# A minibinder interface on Planctomycetota cysteine dioxygenase

Target, cysteine dioxygenase from Planctomycetota: MDTLLKNFIDRLESLPDKPSSDTLKTCLLEIDRRQLPIKEYTGFSSQGYKRNVVHVSGKCEIAVICFKKEQFTPIHDHGGSIGVTIVREGAMTEELFIKQPTGMITPTFTRKYRKGELAYINTATIHRISNTHTDDLVTINIYFPPLTLMNLYNLGNTQVEKWFADYSDFKGLIPR

Starting minibinder, 79 residues: MSKRDRKESVAKLRKRTYDIMRSFKKEFRKSPENRKLARKFLRAFRKLEKAGYSGDDEEFREFLILYRQLILRIKREVF

Backbone model:
């Protein structure tokens, strides 16, 4: 593993469990995020966005998530994890939602992020991430603790699907 | 998630882990860190099994995190 990436991981591992947004911001300002060597973790799929896992510990997870044009996530939460998304390449569109007492979700804001910008995630964050530009979107995503089970939401009803953050991350591990 | 669904999910993930580890068992077990991680995974599995898969979501989440750590470690040692 490249020394810059290892030092970044070690710095994250030194943080408290579920660090505040201010702590994460301070940590990320100390690091040249634009130079993190993620080329070997940058991978795309024609079938949808792709998560490329870099690191998983008992404390945190790092994943590079890649979107071709018009690719998007489902509307999801983070299963109680907090974190931050770094826009490494391209531009990111974030649609935010709030859960009503009835269990319905309602859109609140749409935010756009350019290269180098940070999007924070708290325990209440429900969002959809998309690439609404023609150029590739590459994000570095950090979660405390690692993602496990997440809820997937639907507009117009209260049905929620559970999703396990496993399947696409490790598709190439099993010998054929 | 129902108790039956948890049991089936855990069984599938444990089987997948074991099948992959079988392919790389000798190389994987050379590292004390790998052996420690494998033991933590097995303990998390036994805890869920002893609880009849009716344990709280924290125990299930712990198992899932250990599974993800094991699979990533094996991926790195293969490639």
């Amino acid at each position: 593993m490249d020394t810059l990436l290892k030092n970044f991981i070690d710095r994250l591992e030194s943080l408290p469990d579920k660090p505040s947004s201010d702590t994460l911001k301070t940590c990320l300002l100390e690091i040249d995020r634009r130079q993190l060597p993620i080329k070997e973790y940058t991978g795309f799929s024609s079938q949808g966005y792709k998560r490329n896992v870099v690191h998983v510990s008992g404390k945190c997870e790092i994943a590079v998530i890649c979107f071709k044009k018009e690719q998007f996530t489902p509307i999801h939460d983070h299963g109680g994890s907090i974190g931050v998304t770094i826009v490494r390449e391209g531009a990111m569109t974030e649609e935010l939602f709030i859960k009503q007492p009835t269990g319905m979700i309602t859109p609140t804001f749409t935010r756009k992020y350019r290269k180098g910008e940070l999007a924070y995630i708290n325990t209440a964050t429900i969002h959809r991430i998309s690439n609404t530009h023609t150029d590739d979107l590459v994000t570095i995503n950090i979660y405390f603790p690692p993602l496990t089970l997440m809820n997937l939401y639907n507009l117009g009803n209260t049905q929620v699907e559970k999703w396990f953050a496993d399947y696409s991350d490790f598709k190439g591990l099993i010998p054929r | 998630m129902s108790k039956r669904d948890r049991k089936e999910s855990v069984a599938k993930l444990r089987k997948r882990t074991y099948d992959i580890m079988r392919s790389f068992k000798k190389e994987f077990r050379k590292s004390p860190e790998n052996r420690k991680l494998a033991r933590k995974f097995l303990r998390a599995f036994r805890k869920l099994e002893k609880a009849g898969y009716s344990g709280d979501d924290e125990e299930f989440r712990e198992f899932l995190i250990l599974y993800r750590q094991l699979i990533l470690r094996i991926k790195r040692e293969v490639f």

The site combined a target strand and loop running from Val53 to Gly58, a patch around Pro146, Thr148 and Leu149, and the C-terminal stretch from Lys162 to Arg176. That stretch was mostly loop, with aromatic and aliphatic side chains interspersed among aspartates. The starting binder met the site mainly through helix 3, with further contacts from helix 1.

All structures and effects described here came from computation, and none was measured in the laboratory. Each variant carried one replacement and was compared with the incumbent, the best design up to that point.

## Helices 1 and 3 across the site

Ile20→Phe, in binder helix 1, was predicted to leave binding about the same. The isoleucine had rested against target Ile174, whereas the phenylalanine lay against target Phe170 and Leu173. Elsewhere, binder Asp5 gained a salt bridge to target Lys162, and binder Arg68 lost a hydrogen bond to the backbone of target Ala165. One set of contacts seemed to have been traded for another of similar worth, and Ile20 stayed.

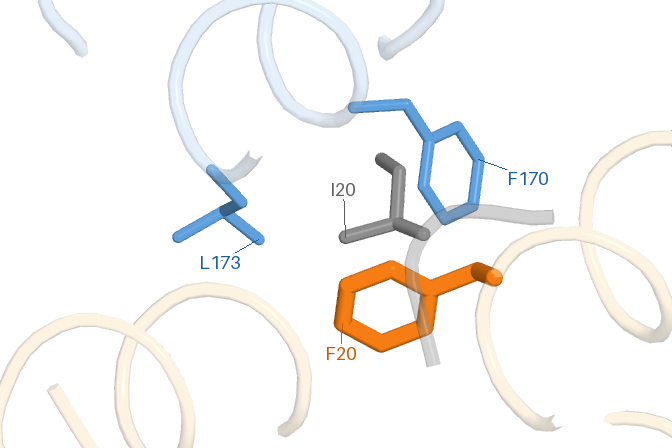
Ile20→Phe beside target Phe170 and Leu173, with the old side chain in gray, the new one in orange and target residues in blue. Throughout, dashed lines are the polar contacts of just the one model drawn; some don't hold up in repeat predictions, and the text doesn't count them.

Arg61→Glu, in helix 3, was expected to hurt binding badly. The arginine had packed against target Thr148, and with glutamate the binder could not be placed reliably on the target. The replacement both shortened the side chain and reversed its charge, and either change could have been responsible. The incumbent kept Arg61.

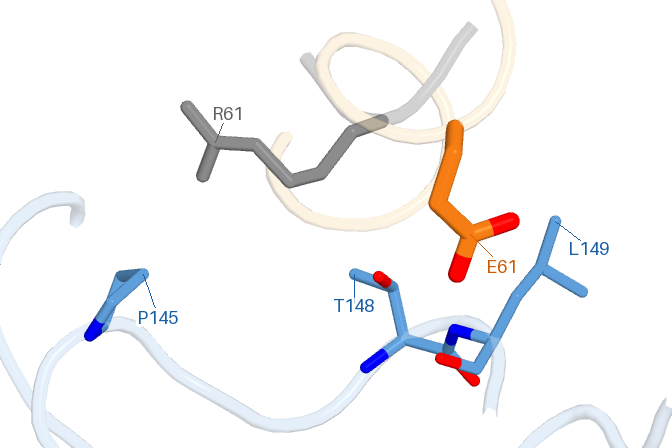
Arg61→Glu laid onto the incumbent's pose, near target Pro145, Thr148 and Leu149.

Further along helix 3, Arg68→Trp was predicted to impair binding severely. The arginine had touched target Val56, Phe164 and Ala165, formed salt bridges with target Glu61 and Asp169, and donated hydrogen bonds to the target backbone at Leu147 and Ala165. It had also sat close to the like charge of target Arg51. The tryptophan variant gave no dependable bound structure and was dropped. Its bulky double ring may have fitted too poorly to make up for the lost polar contacts.

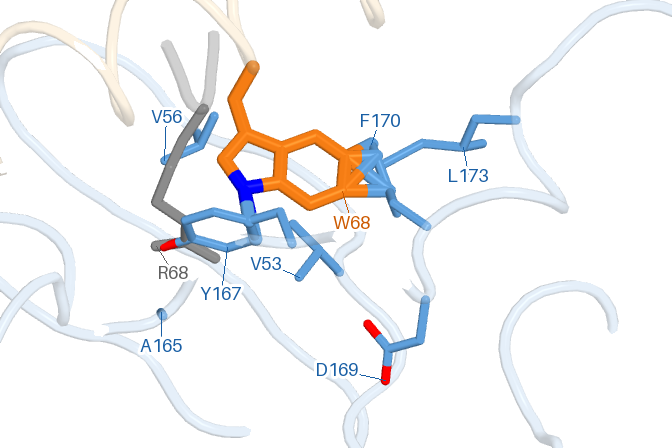
Arg68→Trp among target Val53, Val56, Ala165, Tyr167, Asp169, Phe170 and Leu173.

Phe24→Met made no appreciable difference to predicted binding. Neither side chain held a consistent contact with the target from this helix 1 position, which probably explained why a flexible hydrophobic residue served as well as an aromatic one. Phe24 was retained.

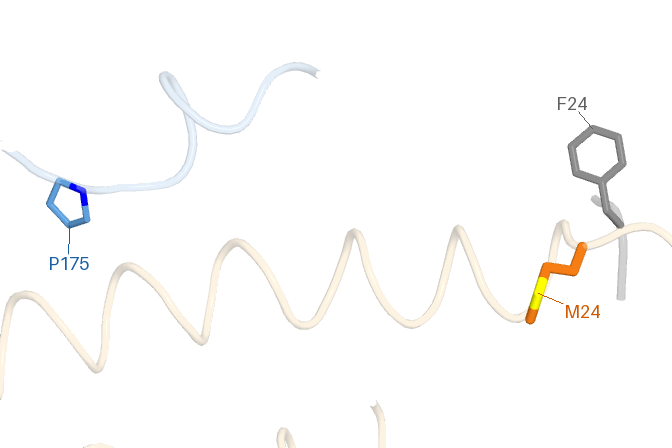
Phe24→Met, shown with target Pro175.

With Lys75→Met, late in helix 3, the expected effect was to hurt binding. The lysine had lain against target Leu173. Methionine instead met target Tyr167, as did binder Arg16 and Ile20 in this variant. The added packing brought no net benefit, suggesting that lysine's charged tip was useful near this aspartate-rich loop. The replacement was not carried forward.

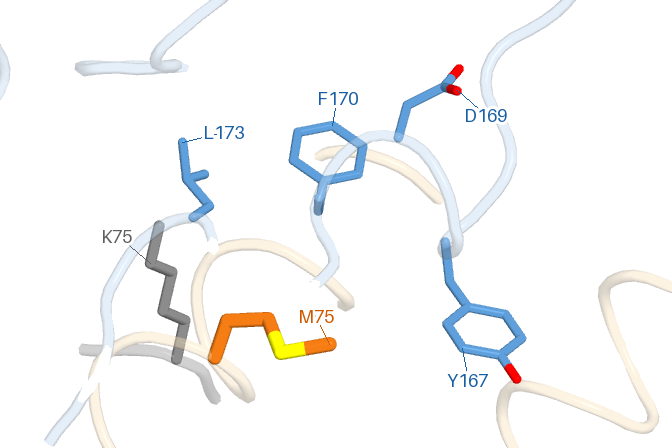
Lys75→Met with target Tyr167, Asp169, Phe170 and Leu173.

## Helix 2 and the binder's N-terminal end

Lys40→Glu, in helix 2, was predicted to improve binding, and the variant became the incumbent. Neither residue made a lasting contact with the target, but the binder settled into a different pose. Its Met1 now reached target Thr148 and Phe164, and its Asp5 reached target Leu149. In exchange, binder Leu13, Ile65 and Tyr67 left target Phe164, Thr148 and Asp166, respectively. The charge reversal presumably acted indirectly, though the contacts did not show how.

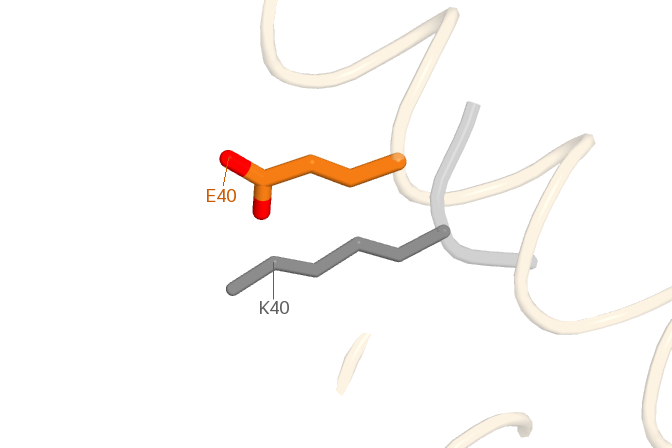
Lys40→Glu, with the old binder laid onto the new pose and no target residue near enough to draw.

Asp5→Trp, made on the Glu40 incumbent, was expected to hurt. The aspartate, early in helix 1, had packed against target Leu149 and Lys162 and formed a salt bridge with that lysine. Tryptophan kept only the packing with Lys162. The pose moved again, and although some new contacts formed, binder Met1 and Glu8 both lost their hold on target Phe164. A small acidic residue appeared to suit this spot better than a large ring, and Asp5 remained.

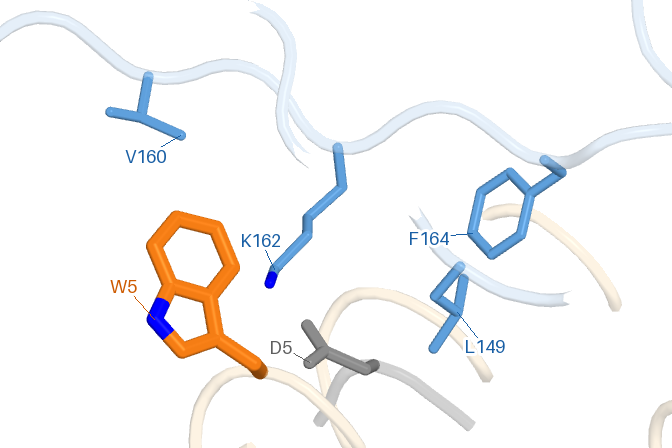
Asp5→Trp near target Leu149, Val160, Lys162 and Phe164.

## Helix 3 between the Val56 strand and the Tyr167 loop

For Arg68→Phe, the prediction was improved binding, and the replacement joined Glu40 in the incumbent. The arginine had still formed its salt bridge with target Glu61 and its hydrogen bond to the target's Leu147 backbone, but it had also remained close to target Arg51. Phenylalanine packed along target Ala165, Asp166 and Tyr167, while binder Lys12 gained a hydrogen bond to the backbone of target Phe164.

Relief of charge repulsion and a flat ring against the loop were plausible reasons. Tryptophan had removed the same charge, however, so ring size probably mattered too. It had also been tried before the pose shifted, which made the two aromatics an imperfect comparison.

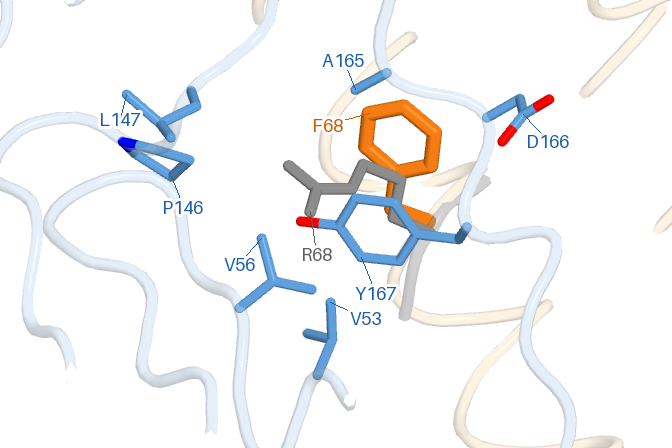
Arg68→Phe surrounded by target Val53, Val56, Pro146, Leu147, Ala165, Asp166 and Tyr167.

Ile65→Thr was predicted to impair binding greatly. The isoleucine had spanned target Val56, Ser57, Gly58 and Pro146, of which threonine reached only Ser57. The hydrogen bond from binder Lys12 to target Phe164 disappeared as well. Both side chains were beta-branched, so the likely cause was threonine's smaller, more polar surface, which no longer bridged the two target segments. Ile65 was kept.

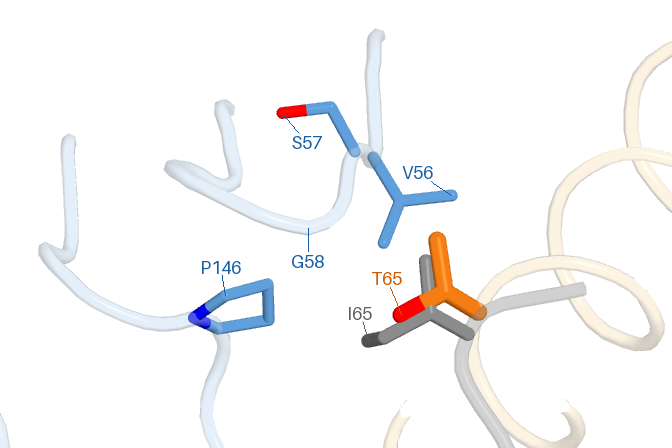
Ile65→Thr against target Val56, Ser57, Gly58 and Pro146.

Lys75→Leu was expected to hurt by a wide margin, and the incumbent stood. In the current pose, the lysine had hydrogen-bonded to the backbone of target Asp169 and leaned on target Phe170. No trustworthy pose emerged for the leucine variant. Together with the methionine result, this suggested that hydrophobic bulk alone could not stand in for a long side chain ending in an amine.

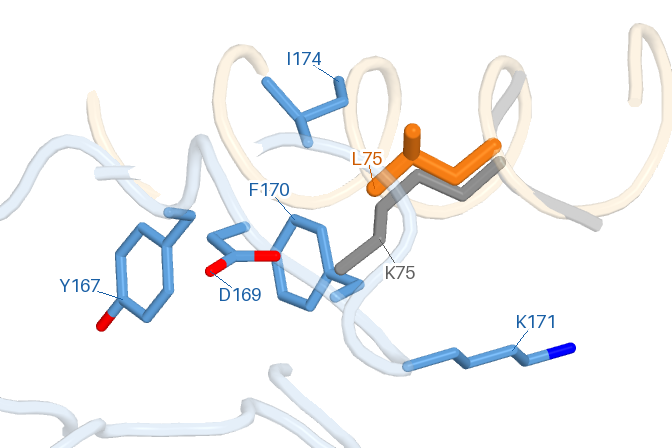
Lys75→Leu beside target Tyr167, Asp169, Phe170, Lys171 and Ile174.

Leu72→Pro brought a large predicted impairment of binding and was discarded. The leucine had nestled against target Val53, His55, Val56 and Tyr167, linking the strand to the C-terminal loop. With proline, the binder's placement became uncertain. Lacking both leucine's reach and a backbone amide hydrogen, proline probably removed that packing and distorted helix 3 as well.

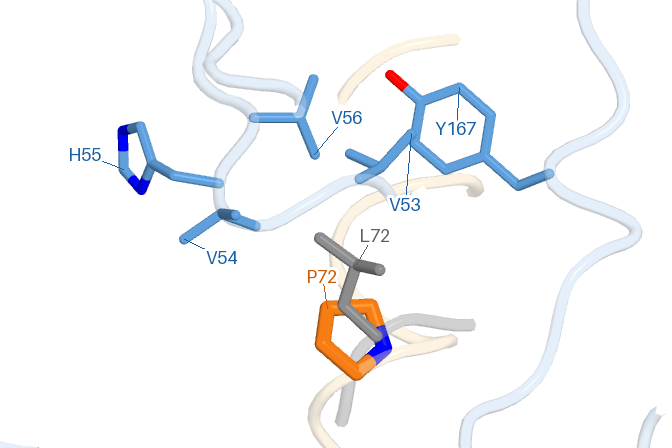
Leu72→Pro laid onto the incumbent's pose, with target Val53, Val54, His55, Val56 and Tyr167.

## Helix 1 and the Thr148 patch

Phe24→Trp was expected neither to help nor to hurt. By this stage the phenylalanine touched target Leu173, but tryptophan found no stable partner. Binder Ile20 lost its contact with target Phe170, while binder Lys12 gained one with target Phe164. As with methionine, the position seemed tolerant of another large hydrophobic residue, and the incumbent was unchanged.

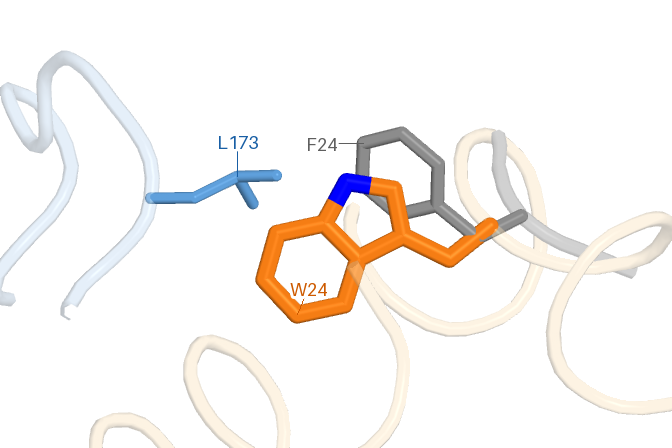
Phe24→Trp, shown with target Leu173.

Arg61→Glu, repeated in helix 3 on the Lys40→Glu/Arg68→Phe background, was again predicted to impair binding severely. Here the arginine had been hydrogen-bonded to target Thr148, and the glutamate variant once more lacked a reliable pose. The same result on two backgrounds pointed to a preference for a long hydrogen-bond donor, an intolerance of negative charge, or both. Arg61 stayed.

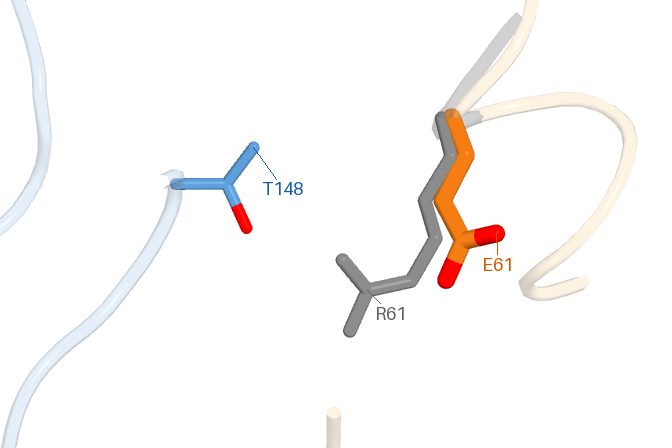
Arg61→Glu laid onto the incumbent's pose, next to target Thr148.

In helix 1, Arg16→Val was expected to help, and it was carried forward. The arginine had hydrogen-bonded to the target backbone at Asp166 and Tyr167 and touched Ser168. Valine gave up those bonds and simply packed against target Asp166 and Ser168. Further away, binder Glu27 met target Pro175, and binder Lys30 and Arg76 gained hydrogen bonds with target Arg176. The compact side chain may have let the target's tail settle more fully along the binder.

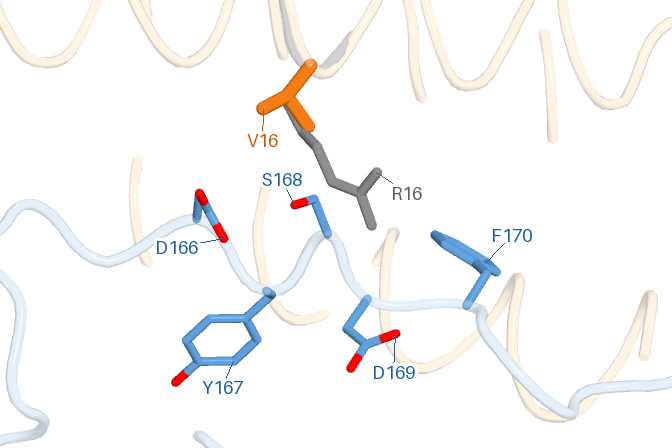
Arg16→Val alongside target Asp166, Tyr167, Ser168, Asp169 and Phe170.

Lys30→Ser was predicted to impair binding relative to the Val16 incumbent and was not adopted. The lysine had reached from helix 1 to hydrogen-bond with the backbone of target Arg176, whereas serine made no persistent contact. Binder Glu27 also came away from target Pro175, binder Lys75 left target Leu173, and binder Val78 lost its backbone pairing with target Arg176. Serine was probably too short to help tether the end of the target chain.

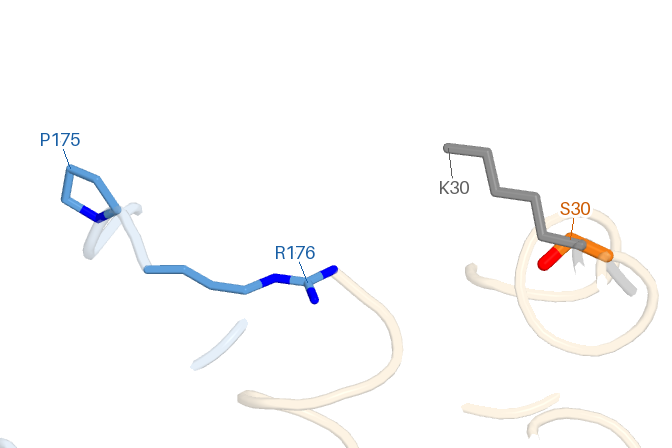
Lys30→Ser near target Pro175 and Arg176.

## The interface as a whole

The best design carried Arg16→Val/Lys40→Glu/Arg68→Phe. Together these replacements were predicted to improve binding greatly over the start, and the interface was modelled with confidence.

Final sequence: MSKRDRKESVAKLRKVTYDIMRSFKKEFRKSPENRKLAREFLRAFRKLEKAGYSGDDEEFREFLILYFQLILRIKREVF

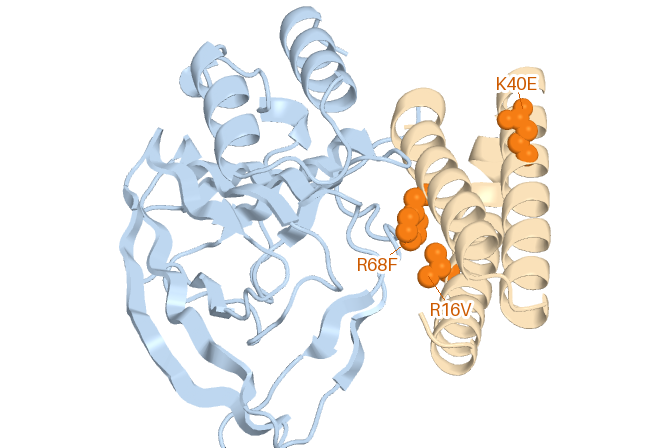
The final complex, with the target in pale blue, the binder in pale orange and the side chains that differ from the start as orange spheres.

The predictions favored a hydrophobic core on binder helix 3: Ile65 across the target's Val56 to Gly58 segment and Pro146, Phe68 along target Ala165 to Tyr167, and Leu72 between the target strand and Tyr167. Binder Ile20, Ile71, Ile74 and Phe79 clustered around target Phe170, although of these only position 20 was varied.

Around that core, the predictions favored charged side chains able to reach polar partners. Binder Asp5 paired with target Lys162, and binder Lys75 and Lys30 bonded to the backbone of the target's tail. Arginine was strongly preferred to glutamate at binder position 61, despite showing no steady contact in the final model. A compact valine suited position 16, glutamate was favored at 40 without touching the target, and position 24 accepted each large hydrophobic residue tried.

The changes to avoid in the binder, by the same predictions, were tryptophan at 5 or 68 (the latter tested only on the starting design), negative charge at 61, a small polar residue at 30 or 65, proline at 72, and a purely hydrophobic side chain at 75.